The binder covered a helical surface of the flagellar protein FliS from Ligilactobacillus, where a patch of methionine, leucine and valine side chains lay beside a stretch rich in aspartate and glutamate. All structures and effects on binding described here were estimated by computation, and experiments would be needed to confirm them.

The target sequence was: MTNPYASHKNDYLRNQVMSASPNKLIEMLIEGAIKSIKKAEMAIEDKKIEAANNEIVHAQDIVDELKFSVNKEIEGDIPQQLISTYDVVEQELIQANIHKDKNHLEIALTMLNELLDAWKQITK

The starting design, a minibinder of 73 residues, was: MTREEKRAIVREALRELREQLRAWKETGIRNIDRAGLAFVYLEGGEVFSDDPELKREFREFLRELRAARRARQ

The predicted pose of the binder on its target:
């Protein structure tokens, strides 16, 4: 029999994602990528290479989804700036996975945290 | 939620996404549930570590999705 708290928590998370506004969904995805990168850092420190690979690839998948979600219909420089940011993050993740190098992960984290902060200012 | 319950939810979400992709490829009308896809990204990782078959199905879906996005814009 499952823990009632655990069951309620999981139902809440599903509803939170399924009912999220487009902007909130993007925020949640950025947070998910950050979490996965932090797990990859821990895996590298613990010399768990396969776990690090899995977490880095997971983060890459999320970032690729974020890049696809950029609304190119918005005039000005913001859409291209977002795409360029995601491209740099993707390249840092690729290099991190090749070299198992936390420095590349730290660069990706810095960029994603700055983006997360900016995105949170846009959403209420 | 048990690991088995979470796996079933992720499997159901993936099944729906694959059907939506099939419909998009057949009709040209994009109708991929972005919230459902985000759910799999956000909740699927724990399940995929213990279910390599489901992980392969998701990776194949992603490959096909990305190819469709490149072809149709």
């Amino acid at each position: 029999m499952t823990n009632p708290y655990a069951s309620h928590k999981n139902d809440y998370l599903r509803n939170q994602v399924m009912s999220a506004s487009p902007n909130k969904l993007i925020e949640m995805l950025i947070e998910g990528a950050i979490k996965s990168i932090k797990k990859a850092e821990m895996a590298i420190e613990d010399k768990k290479i396969e776990a690090a690979n899995n977490e880095i690839v997971h983060a890459q998948d999320i970032v690729d989804e974020l890049k696809f979600s950029v609304n190119k219909e918005i005039e000005g420089d913001i859409p291209q700036q977002l795409i360029s940011t995601y491209d740099v993050v993707e390249q840092e993740l690729i290099q991190a996975n090749i070299h198992k190098d936390k420095n590349h992960l730290e660069i990706a984290l810095t960029m994603l945290n700055e983006l997360l902060d900016a995105w949170k200012q846009i959403t209420k | 939620m048990t690991r088995e319950e979470k796996r079933a939810i992720v499997r159901e979400a993936l099944r729906e996404l694959r059907e939506q992709l099939r419909a998009w490829k057949e009709t040209g009308i994009r109708n991929i549930d972005r919230a459902g896809l985000a759910f799999v990204y956000l909740e699927g990782g724990e399940v995929f570590s213990d279910d390599p078959e489901l992980k392969r199905e998701f990776r194949e879906f992603l490959r096909e999705l990305r190819a469709a996005r490149r072809a149709r814009q």

The binder's second helix lay across both parts of this surface, its third helix followed the acidic stretch, and its first helix touched the target near the N terminus. Each trial introduced one or two substitutions into the best design so far, termed the parent sequence, and was judged against it.

The first trial combined A38→M in the second helix with R66→H in the third. A38 had rested against target L29, and R66 had formed salt bridges with target D61 and D64. Predicted affinity was far lower, and the variant could not be placed reliably on the target. Methionine may have crowded a space suited to alanine, and the shorter, mostly neutral histidine may have given up the salt bridges, but the two effects could not be separated.

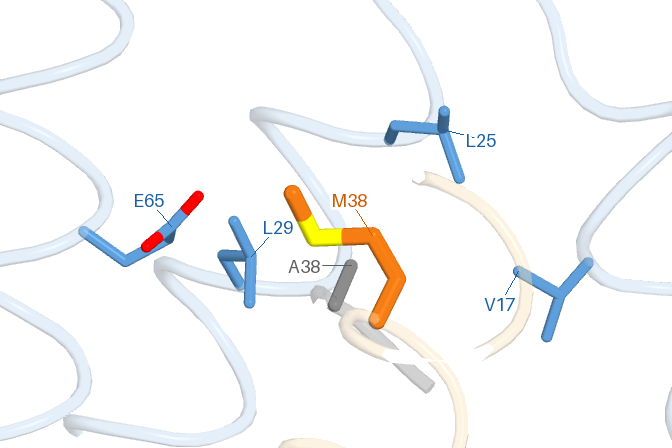
A38→M is shown with target V17, L25, L29 and E65, with the old side chain in gray, the new one in orange and target residues in blue. Throughout, dashed lines are the polar contacts of just the one model drawn; the discussion ignores those that don't recur across predictions.

In the second trial, R30→K altered a loop residue that only grazed target F68. Predicted affinity was essentially unchanged, and the parent sequence was retained. The lysine made no consistent contact with the target, suggesting that the arginine's glancing contact had contributed little.

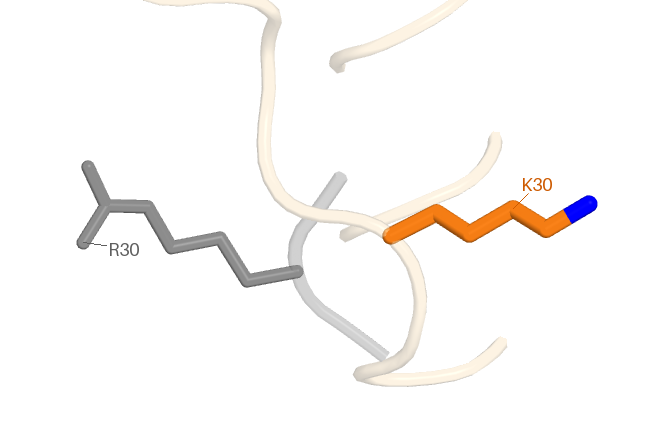
R30→K is shown with the old binder laid onto the new pose and no target residue near enough to be drawn.

The third trial, E5→K, reversed a charge in the first helix, where the glutamate had no persistent target contact. The substitution was expected neither to help nor to hurt and was not kept. K5 merely brushed target N10, consistent with a position at the edge of the interface.

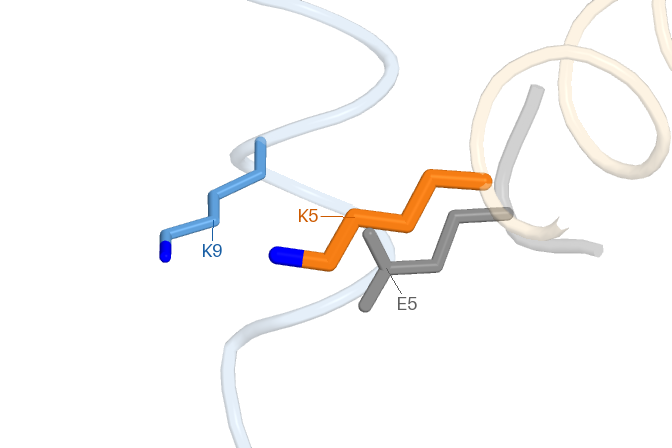
E5→K is shown near target K9, with the old binder superimposed on the new pose.

The fourth trial made R69→L in the third helix, where the arginine had paired with target E65 and leaned against target F68. This was expected to hurt binding severely, and no dependable model of the complex emerged. Arginine offers both a long aliphatic stem and a positive tip, and leucine could imitate only the former, so loss of the salt bridge was a likely cause.

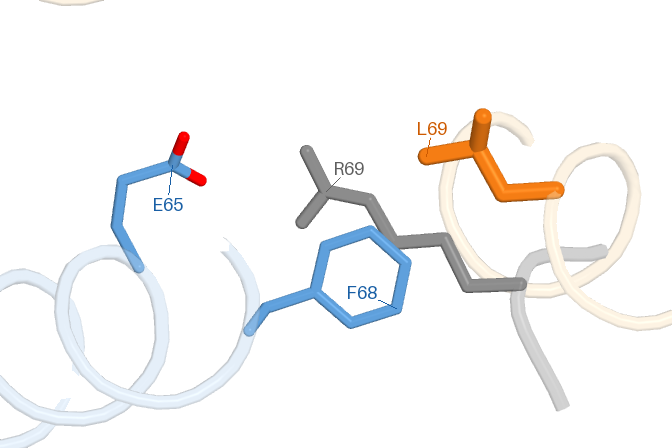
R69→L is shown beside target E65 and F68.

The fifth trial placed A35→M and E43→Y in the second helix. A35 had contacted target M18, whereas E43 had no regular partner on the target. Predicted affinity was lower, and the pair was discarded. M35 reached target L25 as well as M18, and Y43 lay against target L13. These added hydrophobic contacts did not explain the decline, but they showed that touching more of the target need not improve a design.

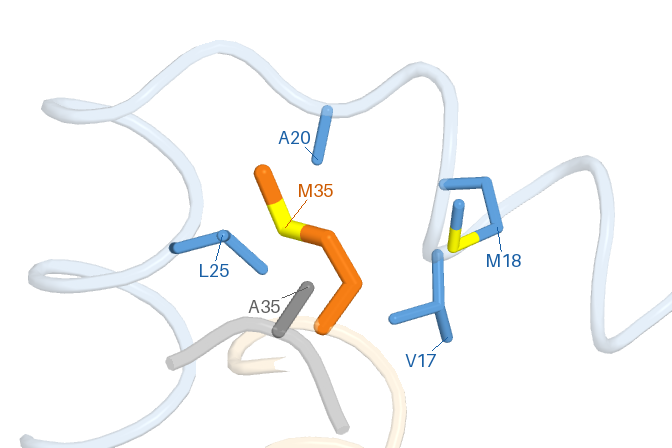
A35→M is shown among target V17, M18, A20 and L25.

In the sixth trial, R66→P replaced the arginine that bridged target D61 and D64. The variant had much lower predicted affinity, and its position on the target was uncertain. Proline removes the charge and, lacking a backbone amide hydrogen, tends to disrupt a helix. The damage could therefore have involved both the salt bridges and the shape of the third helix.

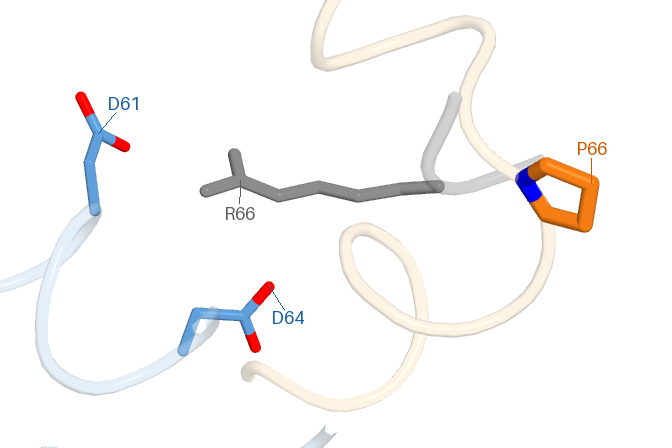
R66→P is shown with target D61 and D64, the variant laid onto the earlier design's pose.

The seventh trial, L42→F, changed a second-helix residue nestled against target M28 and L29. Predicted affinity fell steeply, and no convincing bound arrangement was found. Since both side chains are hydrophobic, shape was the probable difficulty: a broad, rigid ring may not have fitted where the branched leucine sat.

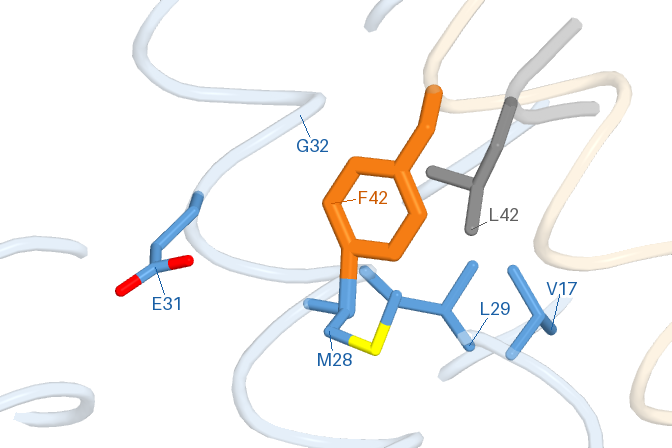
L42→F is shown with target V17, M28, L29, E31 and G32.

The eighth trial introduced G36→N in the second helix, where the glycine had made only faint contact with target M18. No appreciable change in binding was predicted, so the parent sequence stood. N36 formed a hydrogen bond to target R14, whose benefit may have been offset by the cost of drawing polar groups out of water.

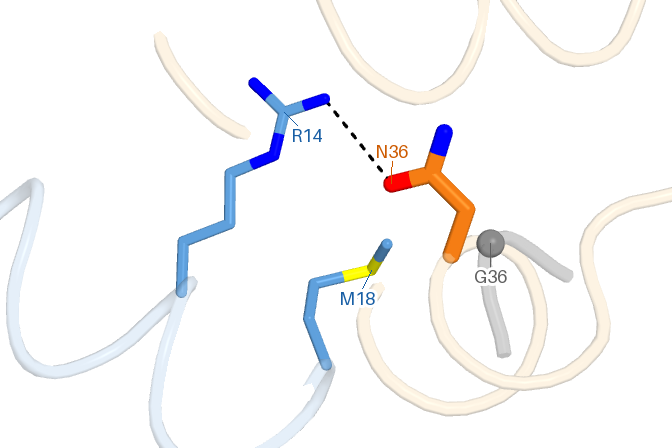
G36→N is shown next to target R14 and M18.

The ninth trial paired F39→W with R69→M. F39, in the second helix, had lain against target R14 and V17, while R69 had engaged target E65 and F68. Together the substitutions were expected to hurt greatly, and the complex could not be modelled with confidence. Removing the charge at position 69 might have sufficed, as R69→L suggested, so the effect of the larger tryptophan remained unknown.

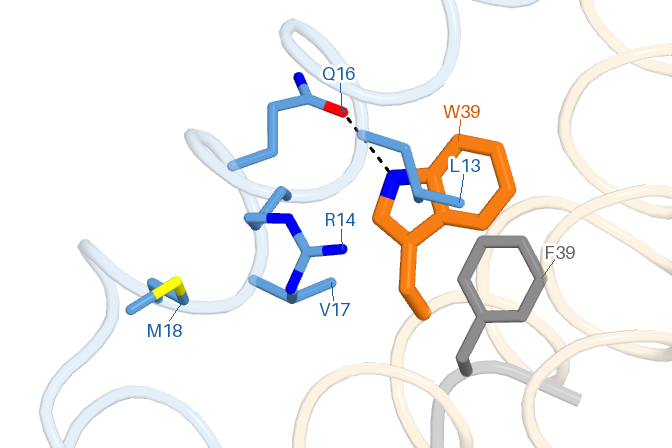
F39→W is shown amid target L13, R14, Q16, V17 and M18.

In the tenth trial, A35→L accompanied L62→Q. A35 had touched target M18, and L62, in the third helix, had rested on target D61. Predicted affinity was far lower. L35 met target L25 instead of M18, and Q62 hydrogen-bonded to D61. Elsewhere, binder Y41 lost its contact with target L29, and binder K55 its hydrogen bond to target N54. Extra bulk at position 35 may have shifted the binder, which would also fit the trial containing A35→M, although neither enlargement was tested alone.

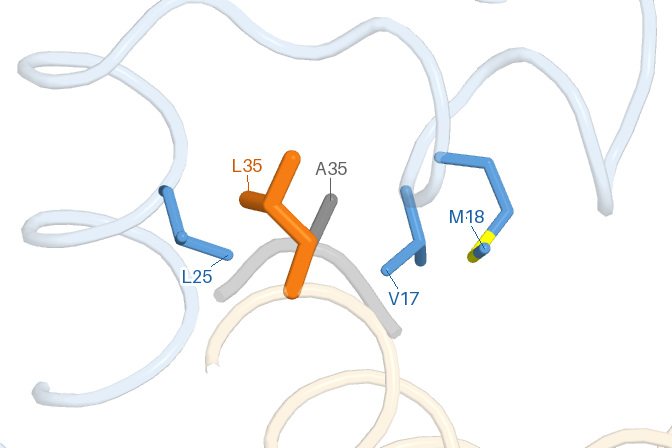
A35→L is shown with target V17, M18 and L25.

The eleventh trial combined D33→N and Y41→L. D33, in the loop before the second helix, had no lasting target contact. Y41, within that helix, had touched target L29, D61, I62 and E65 and made a backbone hydrogen bond to target H58. Predicted affinity was higher, and both substitutions entered the parent sequence. L41 preserved these interactions except the one with L29, while N33 lightly touched target M18. Leucine may have fitted more easily than tyrosine, or removing a negative charge may have suited a partly acidic target surface; neither substitution could be credited alone.

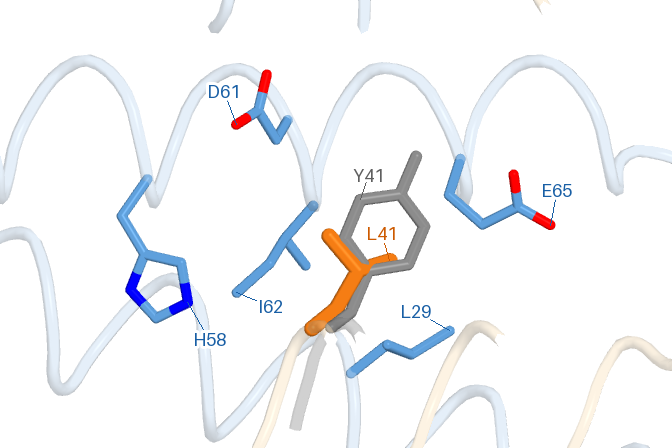
Y41→L is shown with target L29, H58, D61, I62 and E65.

The twelfth trial applied R66→N and R69→W to this new parent sequence, in which R66 still paired with target D61 and D64, and R69 with target E65 while touching F68. The pair was expected to hurt binding badly. Both new side chains settled against F68, but the salt bridges were gone. Binder E43 also gained a contact with target L13, and binder R30 lost one with F68. Packing against the aromatic ring apparently could not replace charge pairing along the acidic stretch.

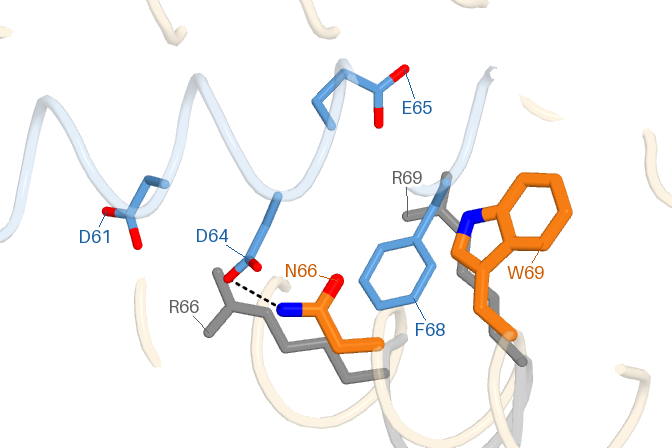
R66→N and R69→W are shown opposite target D61, D64, E65 and F68.

The thirteenth trial joined E5→D to R69→M. In the parent sequence, E5 skimmed target A6 and N10, and R69 retained its contacts with target E65 and F68. A large drop in affinity was predicted. D5 had no stable target contact, and M69 stayed against F68 without the salt bridge, while binder A35 picked up target V17. Given the neutral result of E5→K and the cost of R69→L, the missing charge at position 69 was the likelier cause.

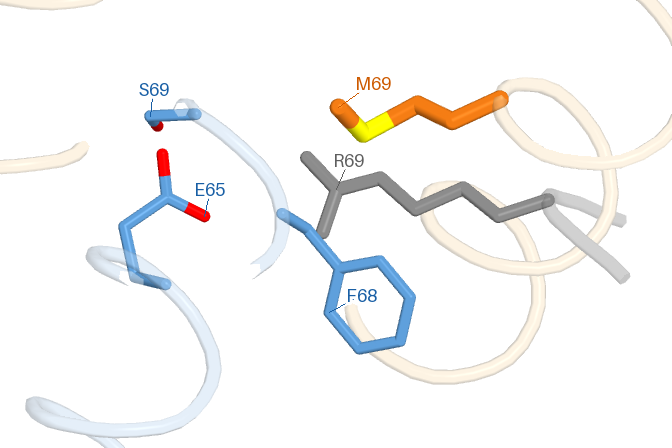
R69→M is shown beside target E65, F68 and S69.

The fourteenth trial made I9→A in the first helix and R72→A near the end of the third. I9 had lain against target N10 in the parent sequence, whereas R72 had no sustained target contact. The substitutions were expected to help, and both were carried forward. A9 only grazed target R14, A72 remained without a target partner, and binder R34 gained a contact with target F68. A smaller residue at position 9 may have let the binder settle differently, but the contacts gave no clear explanation and neither substitution was isolated.

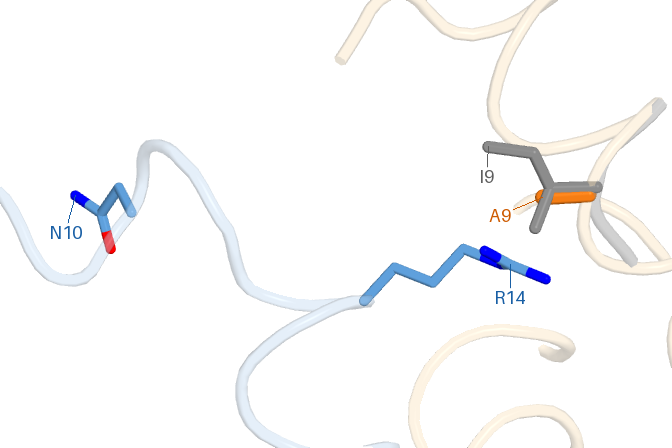
I9→A is shown near target N10 and R14.

In the fifteenth trial, E43→L replaced a second-helix glutamate that did not consistently reach the target. Predicted affinity was lower, and the substitution was dropped. L43 made marginal contact with target L13, and binder M1 came to rest on target N10. As with the earlier tyrosine, a more hydrophobic side chain here may have buried too little surface to repay the loss of a soluble, charged residue.

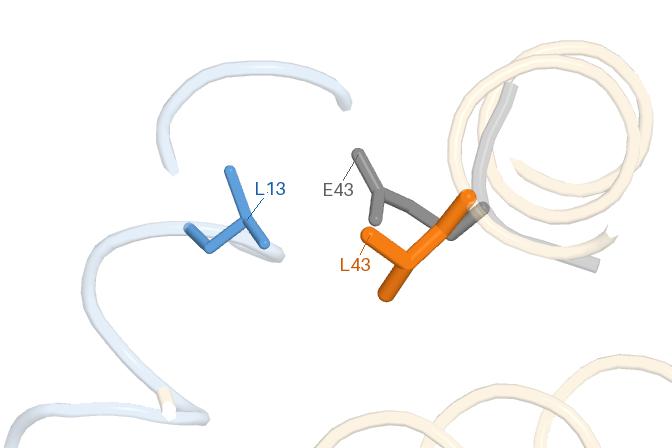
E43→L is shown with target L13.

The sixteenth trial introduced G45→H at the end of the second helix, where the glycine had no steady partner on the target. This variant had higher predicted affinity and became the parent sequence. H45 hydrogen-bonded to target E55 and lay against both E55 and H58, while binder L41 lost its backbone hydrogen bond to H58 and its contact with target I62. The imidazole ring, which offers a flat face and a polar edge, probably gained more at this rim of the site than L41 gave up.

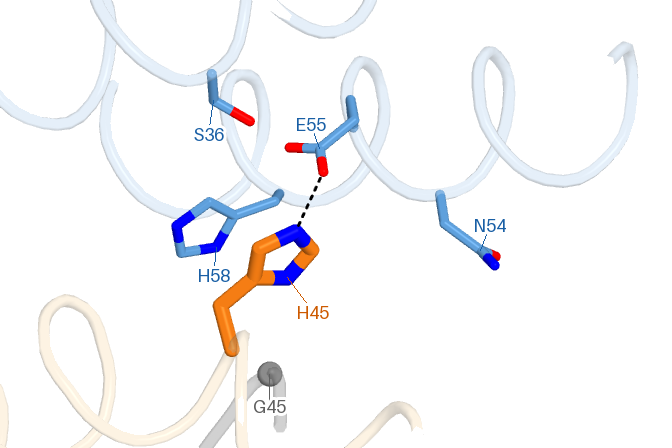
G45→H is shown with target S36, N54, E55 and H58.

The best design overall thus carried I9→A, D33→N, Y41→L, G45→H and R72→A. Its predicted affinity was far higher than that of the starting design, and its interface was modelled with confidence.

Its sequence was: MTREEKRAAVREALRELREQLRAWKETGIRNINRAGLAFVLLEGHEVFSDDPELKREFREFLRELRAARRAAQ

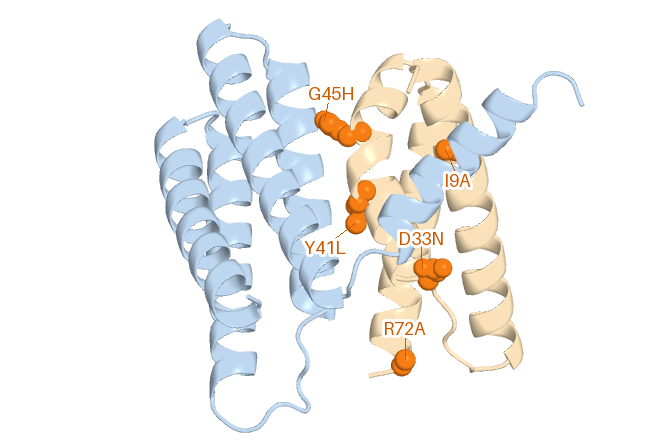
The final complex is shown with the target in pale blue, the binder in pale orange and the side chains that differ from the start as orange spheres.

Taken together, the predictions favored a binder that met the target's acidic stretch with long, positively charged side chains. Binder R66 paired with target D61 and D64, and binder R69 paired with E65 while touching F68; every variant lacking either arginine had far lower predicted affinity. In the final model, binder R34 and R59 added salt bridges to target E65 and D61, respectively, although neither position was varied. Over the hydrophobic patch, the predictions favored a close nonpolar fit from the second helix, with L42 against target M28 and L29, F39 against target L13 and V17, and the small A35 and A38 facing target M18, L25 and L29. Of these binder residues, only L42 was tested alone.

The predictions also favored histidine at binder position 45, reaching target E55 and H58, as well as leucine at 41 together with asparagine at 33, and alanines at 9 and 72 as a pair. Positions 5, 30 and 36 tolerated the single substitutions tried without predicted gain. The changes to avoid, on this computed evidence, were removing the charge at 66 or 69, placing proline at 66, enlarging L42 to phenylalanine, making position 43 hydrophobic and, less certainly, adding bulk at 35 or 38.